User: How can a small helical binder cover a site that mixes greasy strands, scattered acidic side chains and loops with exposed backbone? The target is an NHL repeat-containing protein from an unclassified Rotaria, possibly just one domain of it.

Target sequence: MFMSTPYFCFILVPLRASTVDIHPNATWSTNSIAVVEGNGQGSGTNQLHYPCGLYVDEDLTIYVADNYNHRIVEWKSGATNGKVVAGGNGDHQLNGPTDVIIDKESDNLIISDYENKRVVRWPRRNGTRGETIIANIACYASGQEQGNNLKQLDHPKGVVVDQLDTVYVTDAGDNRIIRWPKLATQETVIIGGNDEGAQANQIWNPIGLTFDLHGNLYVVEYWNNRVQKFNTS

Starting minibinder, 80 residues: GLSLKEIDALTINANRIMYKASTKLLVITDPKAQLEATVKMYSEMRPYIKELAKSDNPDVKELFKAFEKEYKKLKEEAAQ

Backbone model:
Amino acid sequence: MFMSTPYFCFILVPLRASTVDIHPNATWSTNSIAVVEGNGQGSGTNQLHYPCGLYVDEDLTIYVADNYNHRIVEWKSGATNGKVVAGGNGDHQLNGPTDVIIDKESDNLIISDYENKRVVRWPRRNGTRGETIIANIACYASGQEQGNNLKQLDHPKGVVVDQLDTVYVTDAGDNRIIRWPKLATQETVIIGGNDEGAQANQIWNPIGLTFDLHGNLYVVEYWNNRVQKFNTS
Amino acid sequence: GLSLKEIDALTINANRIMYKASTKLLVITDPKAQLEATVKMYSEMRPYIKELAKSDNPDVKELFKAFEKEYKKLKEEAAQ
């Protein structure tokens, strides 16, 4: 398929990313570890439904934008169950959130509330509603394929920019993660990509992407409703 | 037309600008300052989006039209 990969995306993600310090020659293990894995797709606290973005805190707690459940779920390291920390009550305070970060200074979640076309600040603890901090945001996640099947690509890609202005981005259509150094004219595939034969740890439709303070890579698989961790090598 | 590599490079540069600008937008509470920062982000992204619009891809052309419409509206609002 000539244009099956979403190569053009206007992304609106939570707007404050921690500075990420990634070694220029970093590599990652191809043996992933499932760190947020539900019992299939669903709305239980041990499940996700088409998750998108994520944030990994210093203590390795994971926050996931659980898009179709209209909520942010917190997963402590080693937990078998998550906790809903924002949205999820049917009150439309969140609608289709696509990303989340923590503002440590204020102890708030910052959430891309995609279907409400806004970014909200939500108390990290015991919050019942969010405060809109950016409104009327246009967000276009698009790609064209022959056959006009755009539903698979209607959410923003994961993007991280490190301390050297290197861009790391998900390529959901080709099931890979791409590294693009500043001033480079071509990309490097760091996870996934063109191998002979099937890879047991290949990612499927990656949307969310982030790194922890140790340089380990985390990927949200939209259609697998899970988060995988790839340890730095 | 544009080659796939050219499209990727232009898209990456636009995404880099948007990501970095977003860190500034989160802390702006003054509406005029937020508007000015948003206009600045659009102006820096615009050369890349304009080049992408040379693609024959209708979704890319539509994105450019939406981008230009919003950019013009924001600039006019900022000038008031």

Advisor: It has to bury nonpolar surface while giving nearby polar groups suitable partners. At the start, binder helix 1 lies against target strand residues including V159, V167 and W180, while helices 2 and 3 meet loop residues such as F8, F10 and Y140. All structures and binding effects here are computed predictions, not experimental measurements. Each step is compared with the baseline, the best design so far.

User: What does M to Q at position 18 do?

Advisor: Binder M18, in helix 1, rests against target F10. The mutation brings a large predicted gain and becomes the baseline. Q18 touches target C9 and hydrogen bonds to its backbone. The binder shifts, bringing its D59 to target G143 and taking its M45 off F10. The amide probably helps by satisfying a backbone group that methionine cannot.

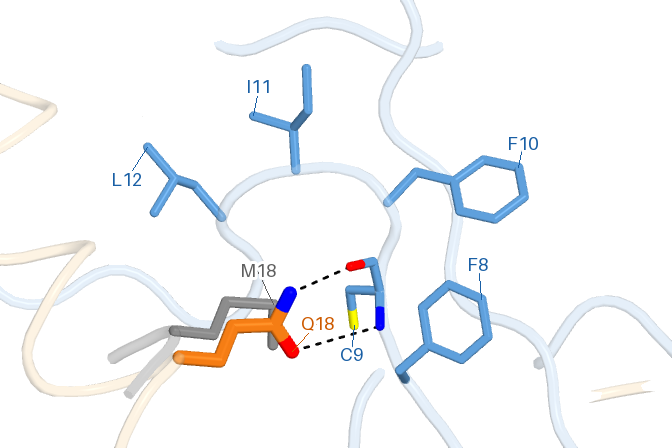
M to Q at position 18 near target C9 and F10, with the old side chain gray, the new one orange and target residues blue. Only one of the repeated predictions is pictured each time, with dashes for its possible hydrogen bonds; the text follows the consensus of the predictions, so the two can differ.

User: And V to Y at position 60?

Advisor: Binder V60, in helix 3, touches target P6. The modelled interface deteriorates, so valine stays. Tyrosine still meets P6, but binder D59 loses target G143, suggesting that the ring displaces its neighbour in this arrangement.

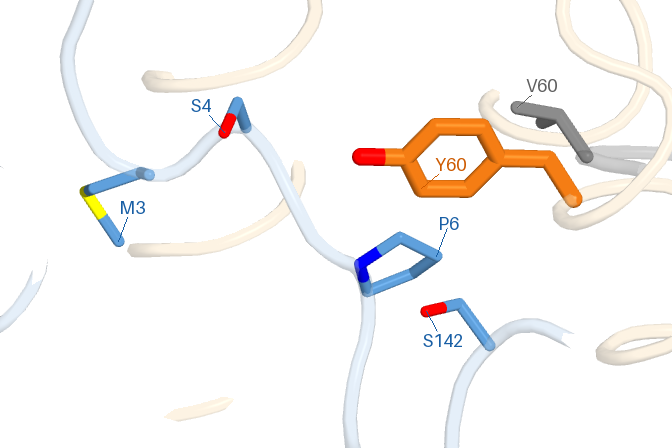
V to Y at position 60, near target P6 and S142.

User: What about A to V at position 9?

Advisor: Binder A9, in helix 1, only grazes target W180. This mutation is predicted to be helpful and is carried forward. V9 sits against target W180 and T185, while binder L4 and I7 reach target S4. The branched side chain likely fills space that a methyl group leaves open.

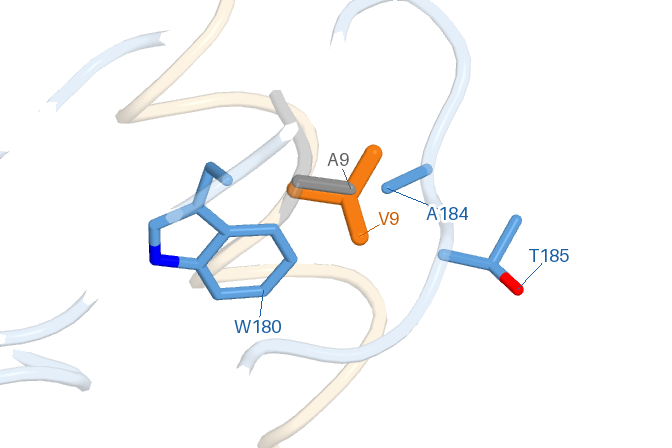
A to V at position 9, beside target W180, A184 and T185.

User: How does V to Y at position 60 fare on this baseline?

Advisor: Binder V60 still rests on target P6. The result is a predicted loss, and the baseline stands. Y60 keeps P6, but binder L4 loses target S4, I7 loses P6, and N15 loses its hydrogen bond to target Y7. Bulk on helix 3 seems to disturb the seating of helix 1.

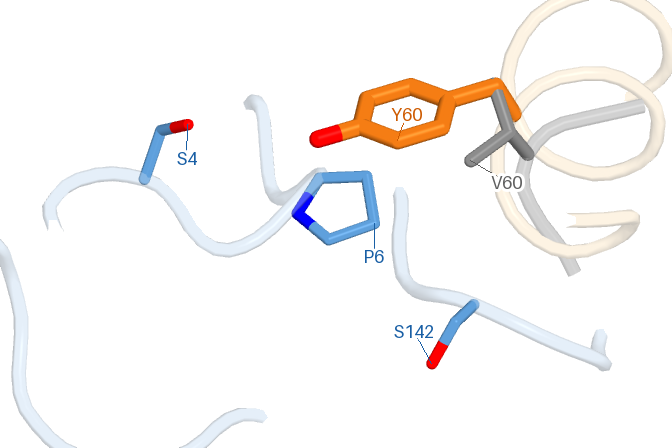
V to Y at position 60, with target S4, P6 and S142.

User: What happens with R to D at position 16?

Advisor: Binder R16, in helix 1, lies against target D165 and V167 and hydrogen bonds to the backbones of D165 and W180. The predicted loss is large, so arginine stays. The binder can no longer be placed reliably. Aspartate is short, cannot donate those hydrogen bonds, and probably repels D165.

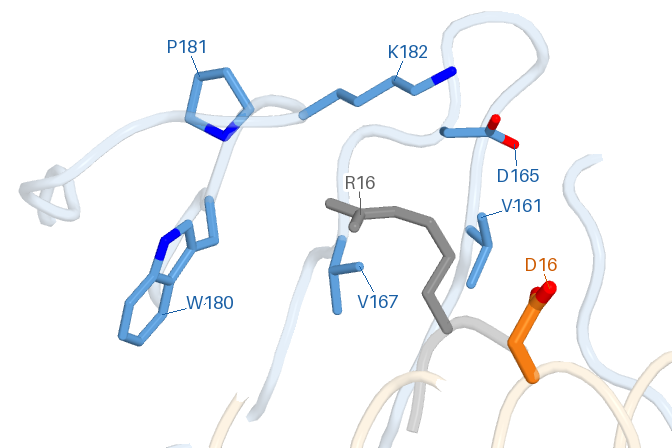
R to D at position 16, near target D165, V167 and W180.

User: And K to I at position 20?

Advisor: Binder K20, a turn further along, touches target V161 and forms a salt bridge with D165. The mutation is predicted to be very harmful and is dropped. No dependable binding arrangement emerges. Isoleucine offers hydrocarbon but lacks lysine's reach and charge, which suggests that the salt bridge helps position the helix.

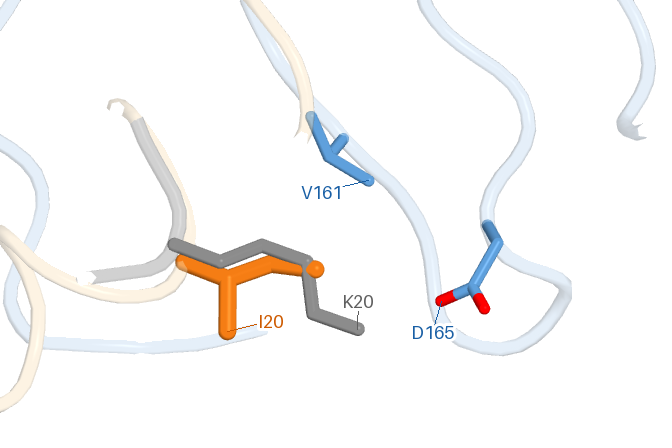
K to I at position 20, beside target V161 and D165.

User: What about R to V at position 16 together with L to I at position 26?

Advisor: Binder R16 bonds to the target backbone at D165 and W180, while L26, late in helix 1, touches target L15. The modelled interface deteriorates sharply, and neither mutation is kept. The binder's placement is too uncertain to describe contacts. Losing arginine is a plausible cause, given the aspartate result, but the effect of I26 cannot be separated.

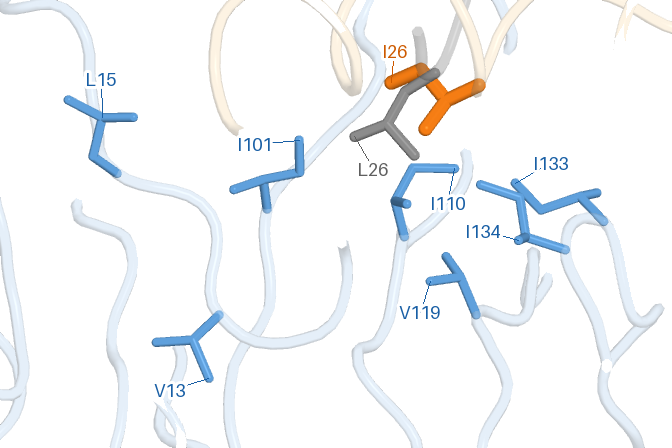
L to I at position 26, near target L15, I110 and V119.

User: What if Q goes back to M at position 18?

Advisor: Binder Q18 hydrogen bonds to the backbone of target C9. Reverting gives a large predicted loss, so glutamine remains. Methionine settles on target F8 as the binder moves. Binder L26 gains target V119, but L4 and I7 lose their hold on the target's N-terminal loop. This supports a role for the hydrogen bond in setting the binder's position.

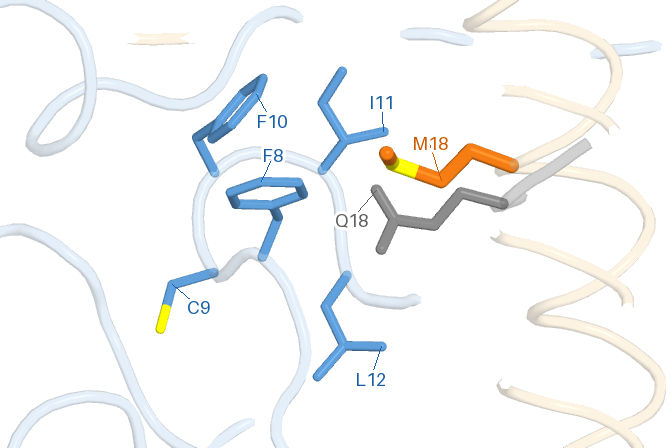
Q to M at position 18, with target F8, C9 and F10.

User: How about Y to F at position 19 with Y to N at position 42?

Advisor: Binder Y19, in helix 1, contacts target P14, V159 and V161, while Y42, in helix 2, brushes C9 and F10. The pair is predicted to be very harmful and is set aside. F19 meets target L15 and V159, and N42 has no lasting target contact. Binder L4 loses target S4, and N15 its bond to Y7. Either removing the hydroxyl at 19 or putting a poor helix former at 42 could be responsible.

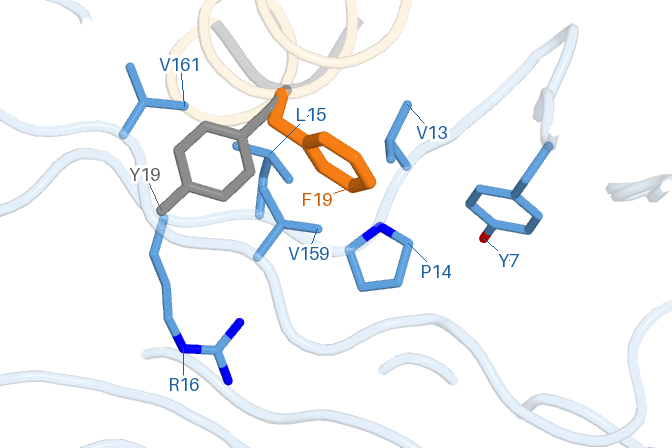
Y to F at position 19, among target P14, L15, V159 and V161.

User: And D to Q at position 8 with S to L at position 22?

Advisor: Both are in helix 1. Binder D8 touches target M3 and W180 and hydrogen bonds with S4, while S22 touches target L12. There is a predicted loss, and the baseline holds. Q8 retains only W180, L22 finds no stable partner, and the shifted binder loses contacts with target S4 and Y7. The lost hydrogen bonds may matter, though neither mutation is isolated.

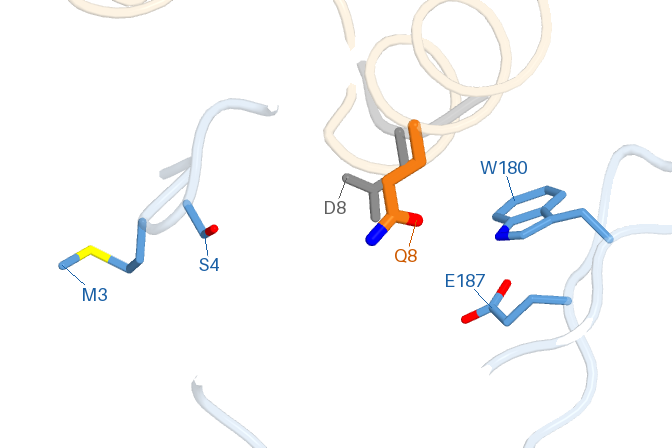
D to Q at position 8, near target M3, S4 and W180.

User: What does Y to L at position 42 do?

Advisor: Binder Y42 has only glancing contact with target C9 and F10. The mutation is predicted to be harmless but brings no gain, so it is not kept. Leucine just reaches F10. Binder T23 gains target S18, while some contacts disappear, including binder R16's bond to the W180 backbone. An aromatic ring appears unnecessary at this peripheral position.

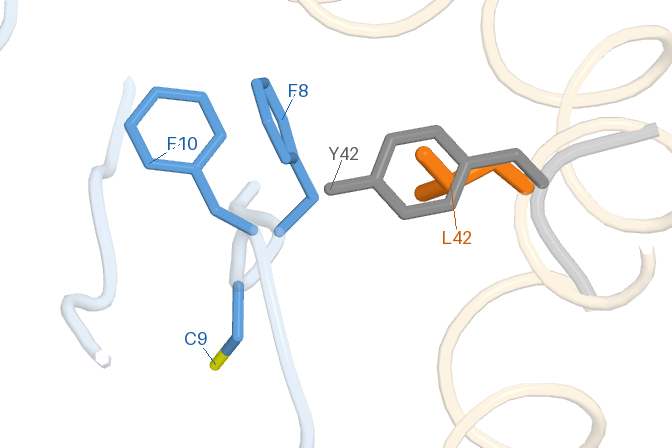
Y to L at position 42, beside target F8, C9 and F10.

User: And Q to L at position 18?

Advisor: Binder Q18 holds the backbone of target C9. The modelled interface deteriorates greatly, and glutamine stays. Leucine lies on target F10, and the binder shifts, with L4 and I7 losing the same contacts as with methionine. Both nonpolar replacements point to the value of the amide in this baseline.

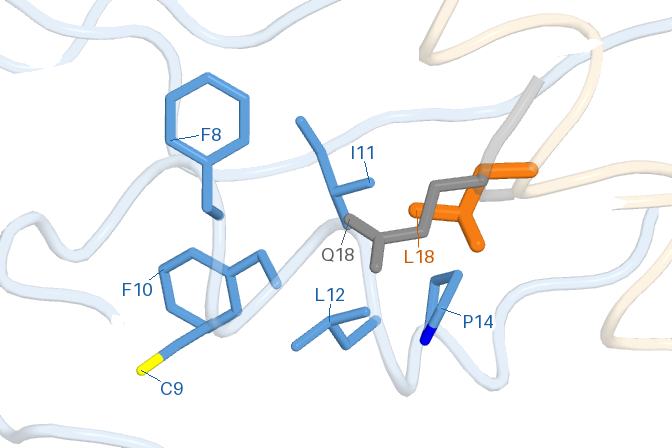
Q to L at position 18, near target C9 and F10.

User: What about N to L at position 15 with Y to A at position 19?

Advisor: In helix 1, binder N15 hydrogen bonds to target Y7, and Y19 covers target P14, V159 and V161. The modelled interface improves, and both mutations enter the baseline. Binder L15 meets target M3, L15 and V159, while binder A19 fits against target L15 and R16. The binder resettles, its D8 and I12 gaining target F2 and its T11 gaining M3, as L4 and I7 leave S4. Leucine may take over space that tyrosine vacates, but the credit belongs to the pair.

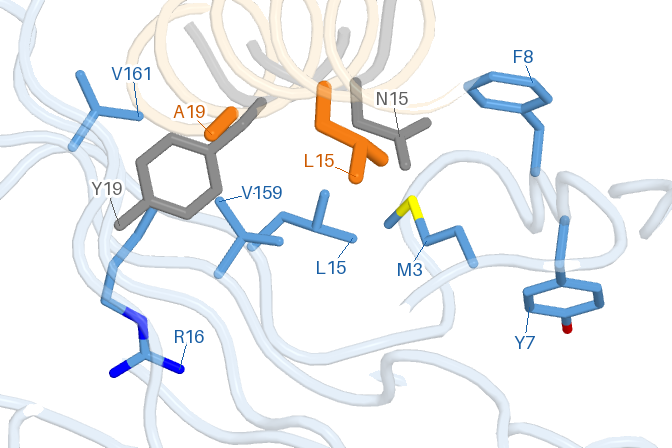
N to L at position 15 and Y to A at position 19, with target M3, Y7, L15, R16 and V159.

User: How does D to T at position 59 fare?

Advisor: Binder D59, in helix 3, touches target S142. Predicted binding is essentially unchanged, so aspartate remains. Threonine contacts S142 and G143, while binder D8 gains target M3 and I12 loses F2. A negative charge seems dispensable here.

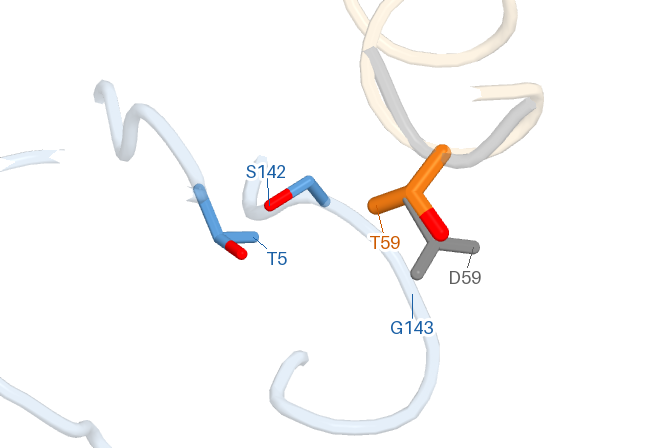
D to T at position 59, beside target S142 and G143.

User: And A to E at position 19?

Advisor: Binder A19 nestles against target L15 and R16. Glutamate is predicted to be harmful and is not adopted. It reaches target L15, V159 and V161, but binder T23 loses its hydrogen bond to the backbone of target A17, and Q18 leaves F10. Placing a carboxylate among nonpolar side chains probably costs more than the extra packing returns.

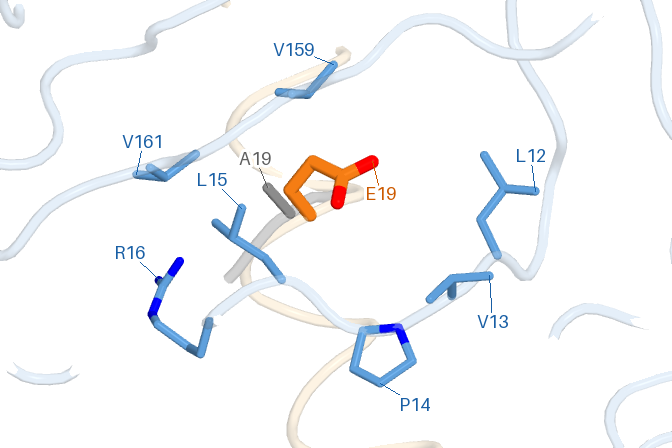
A to E at position 19, among target L15, R16, V159 and V161.

User: What does V to Y at position 60 do on the present baseline?

Advisor: Binder V60 now has no consistent contact with the target. The mutation gives a predicted gain and is carried forward. Y60 reaches target P6, and binder D59 also touches P6 and hydrogen bonds to S142. The shift that accompanies the mutations at 15 and 19 may leave a gap suited to tyrosine, where valine previously sufficed.

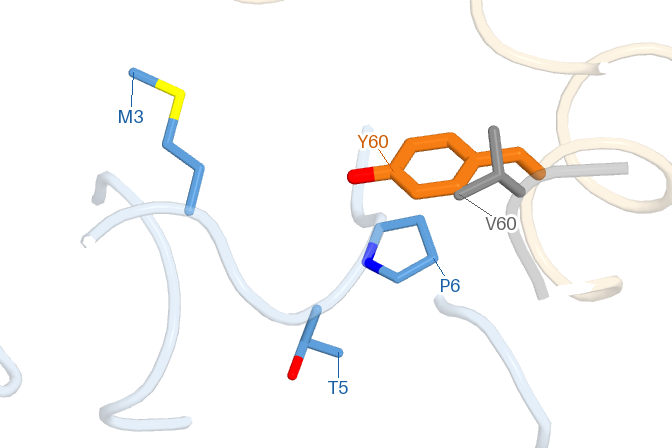
V to Y at position 60, near target M3, T5 and P6.

User: What about I to W at position 12?

Advisor: Binder I12, in helix 1, sits among target F2, V167 and W180. A large predicted loss follows, so isoleucine stays. Tryptophan contacts target V169 and W180, and the binder moves. New contacts form, including a bond from binder S22 to the backbone of target L15, but binder D8, V9 and L15 lose target F2, W180 and V159, respectively. The indole is probably too bulky for the helix to keep its seat.

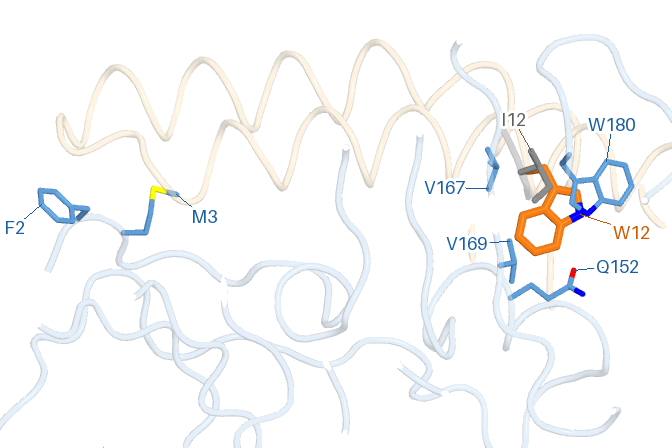
I to W at position 12, among target F2, V167, V169 and W180.

User: Which design is best overall, and what does this target want?

Advisor: The best carries A to V at position 9, N to L at 15, M to Q at 18, Y to A at 19 and V to Y at 60. It shows a large predicted gain over the start, with a confidently modelled interface.

Final sequence: GLSLKEIDVLTINALRIQAKASTKLLVITDPKAQLEATVKMYSEMRPYIKELAKSDNPDYKELFKAFEKEYKKLKEEAAQ

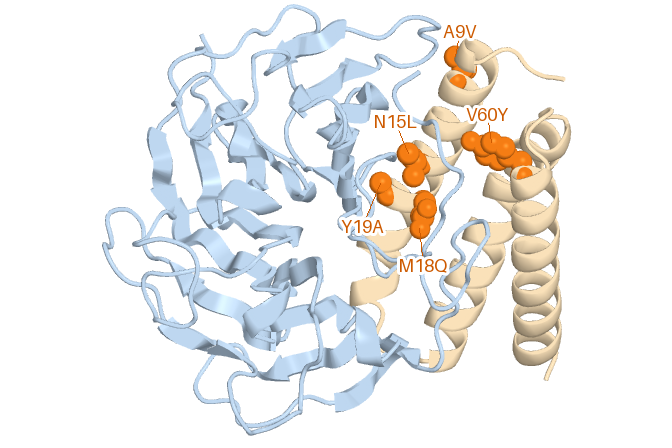
The whole final complex, with the target pale blue, the binder pale orange and side chains that differ from the start as orange spheres.

The predictions favor an interface carried by helix 1, with moderately sized nonpolar side chains: V9 against target W180 and T185, I12 among F2, V167 and W180, and binder L15 on P156 and V159, paired with a small alanine at 19. Binder L26 extends this face to target I101, I110 and V119, though its contribution is not isolated.

They also favor long, positive side chains at binder positions 16 and 20, engaging the backbone and charge of target D165. Glutamine is preferred to methionine or leucine at 18, although those comparisons precede the mutations at 15 and 19. In the final model it rests on target L15 without the C9 hydrogen bond.

At the edges, binder positions 42 and 59 tolerate leucine and threonine, respectively, and tyrosine at 60 is favored only once L15 and A19 are present. The predictions argue against tryptophan at 12, glutamate at 19, and removing either positive charge beside target D165.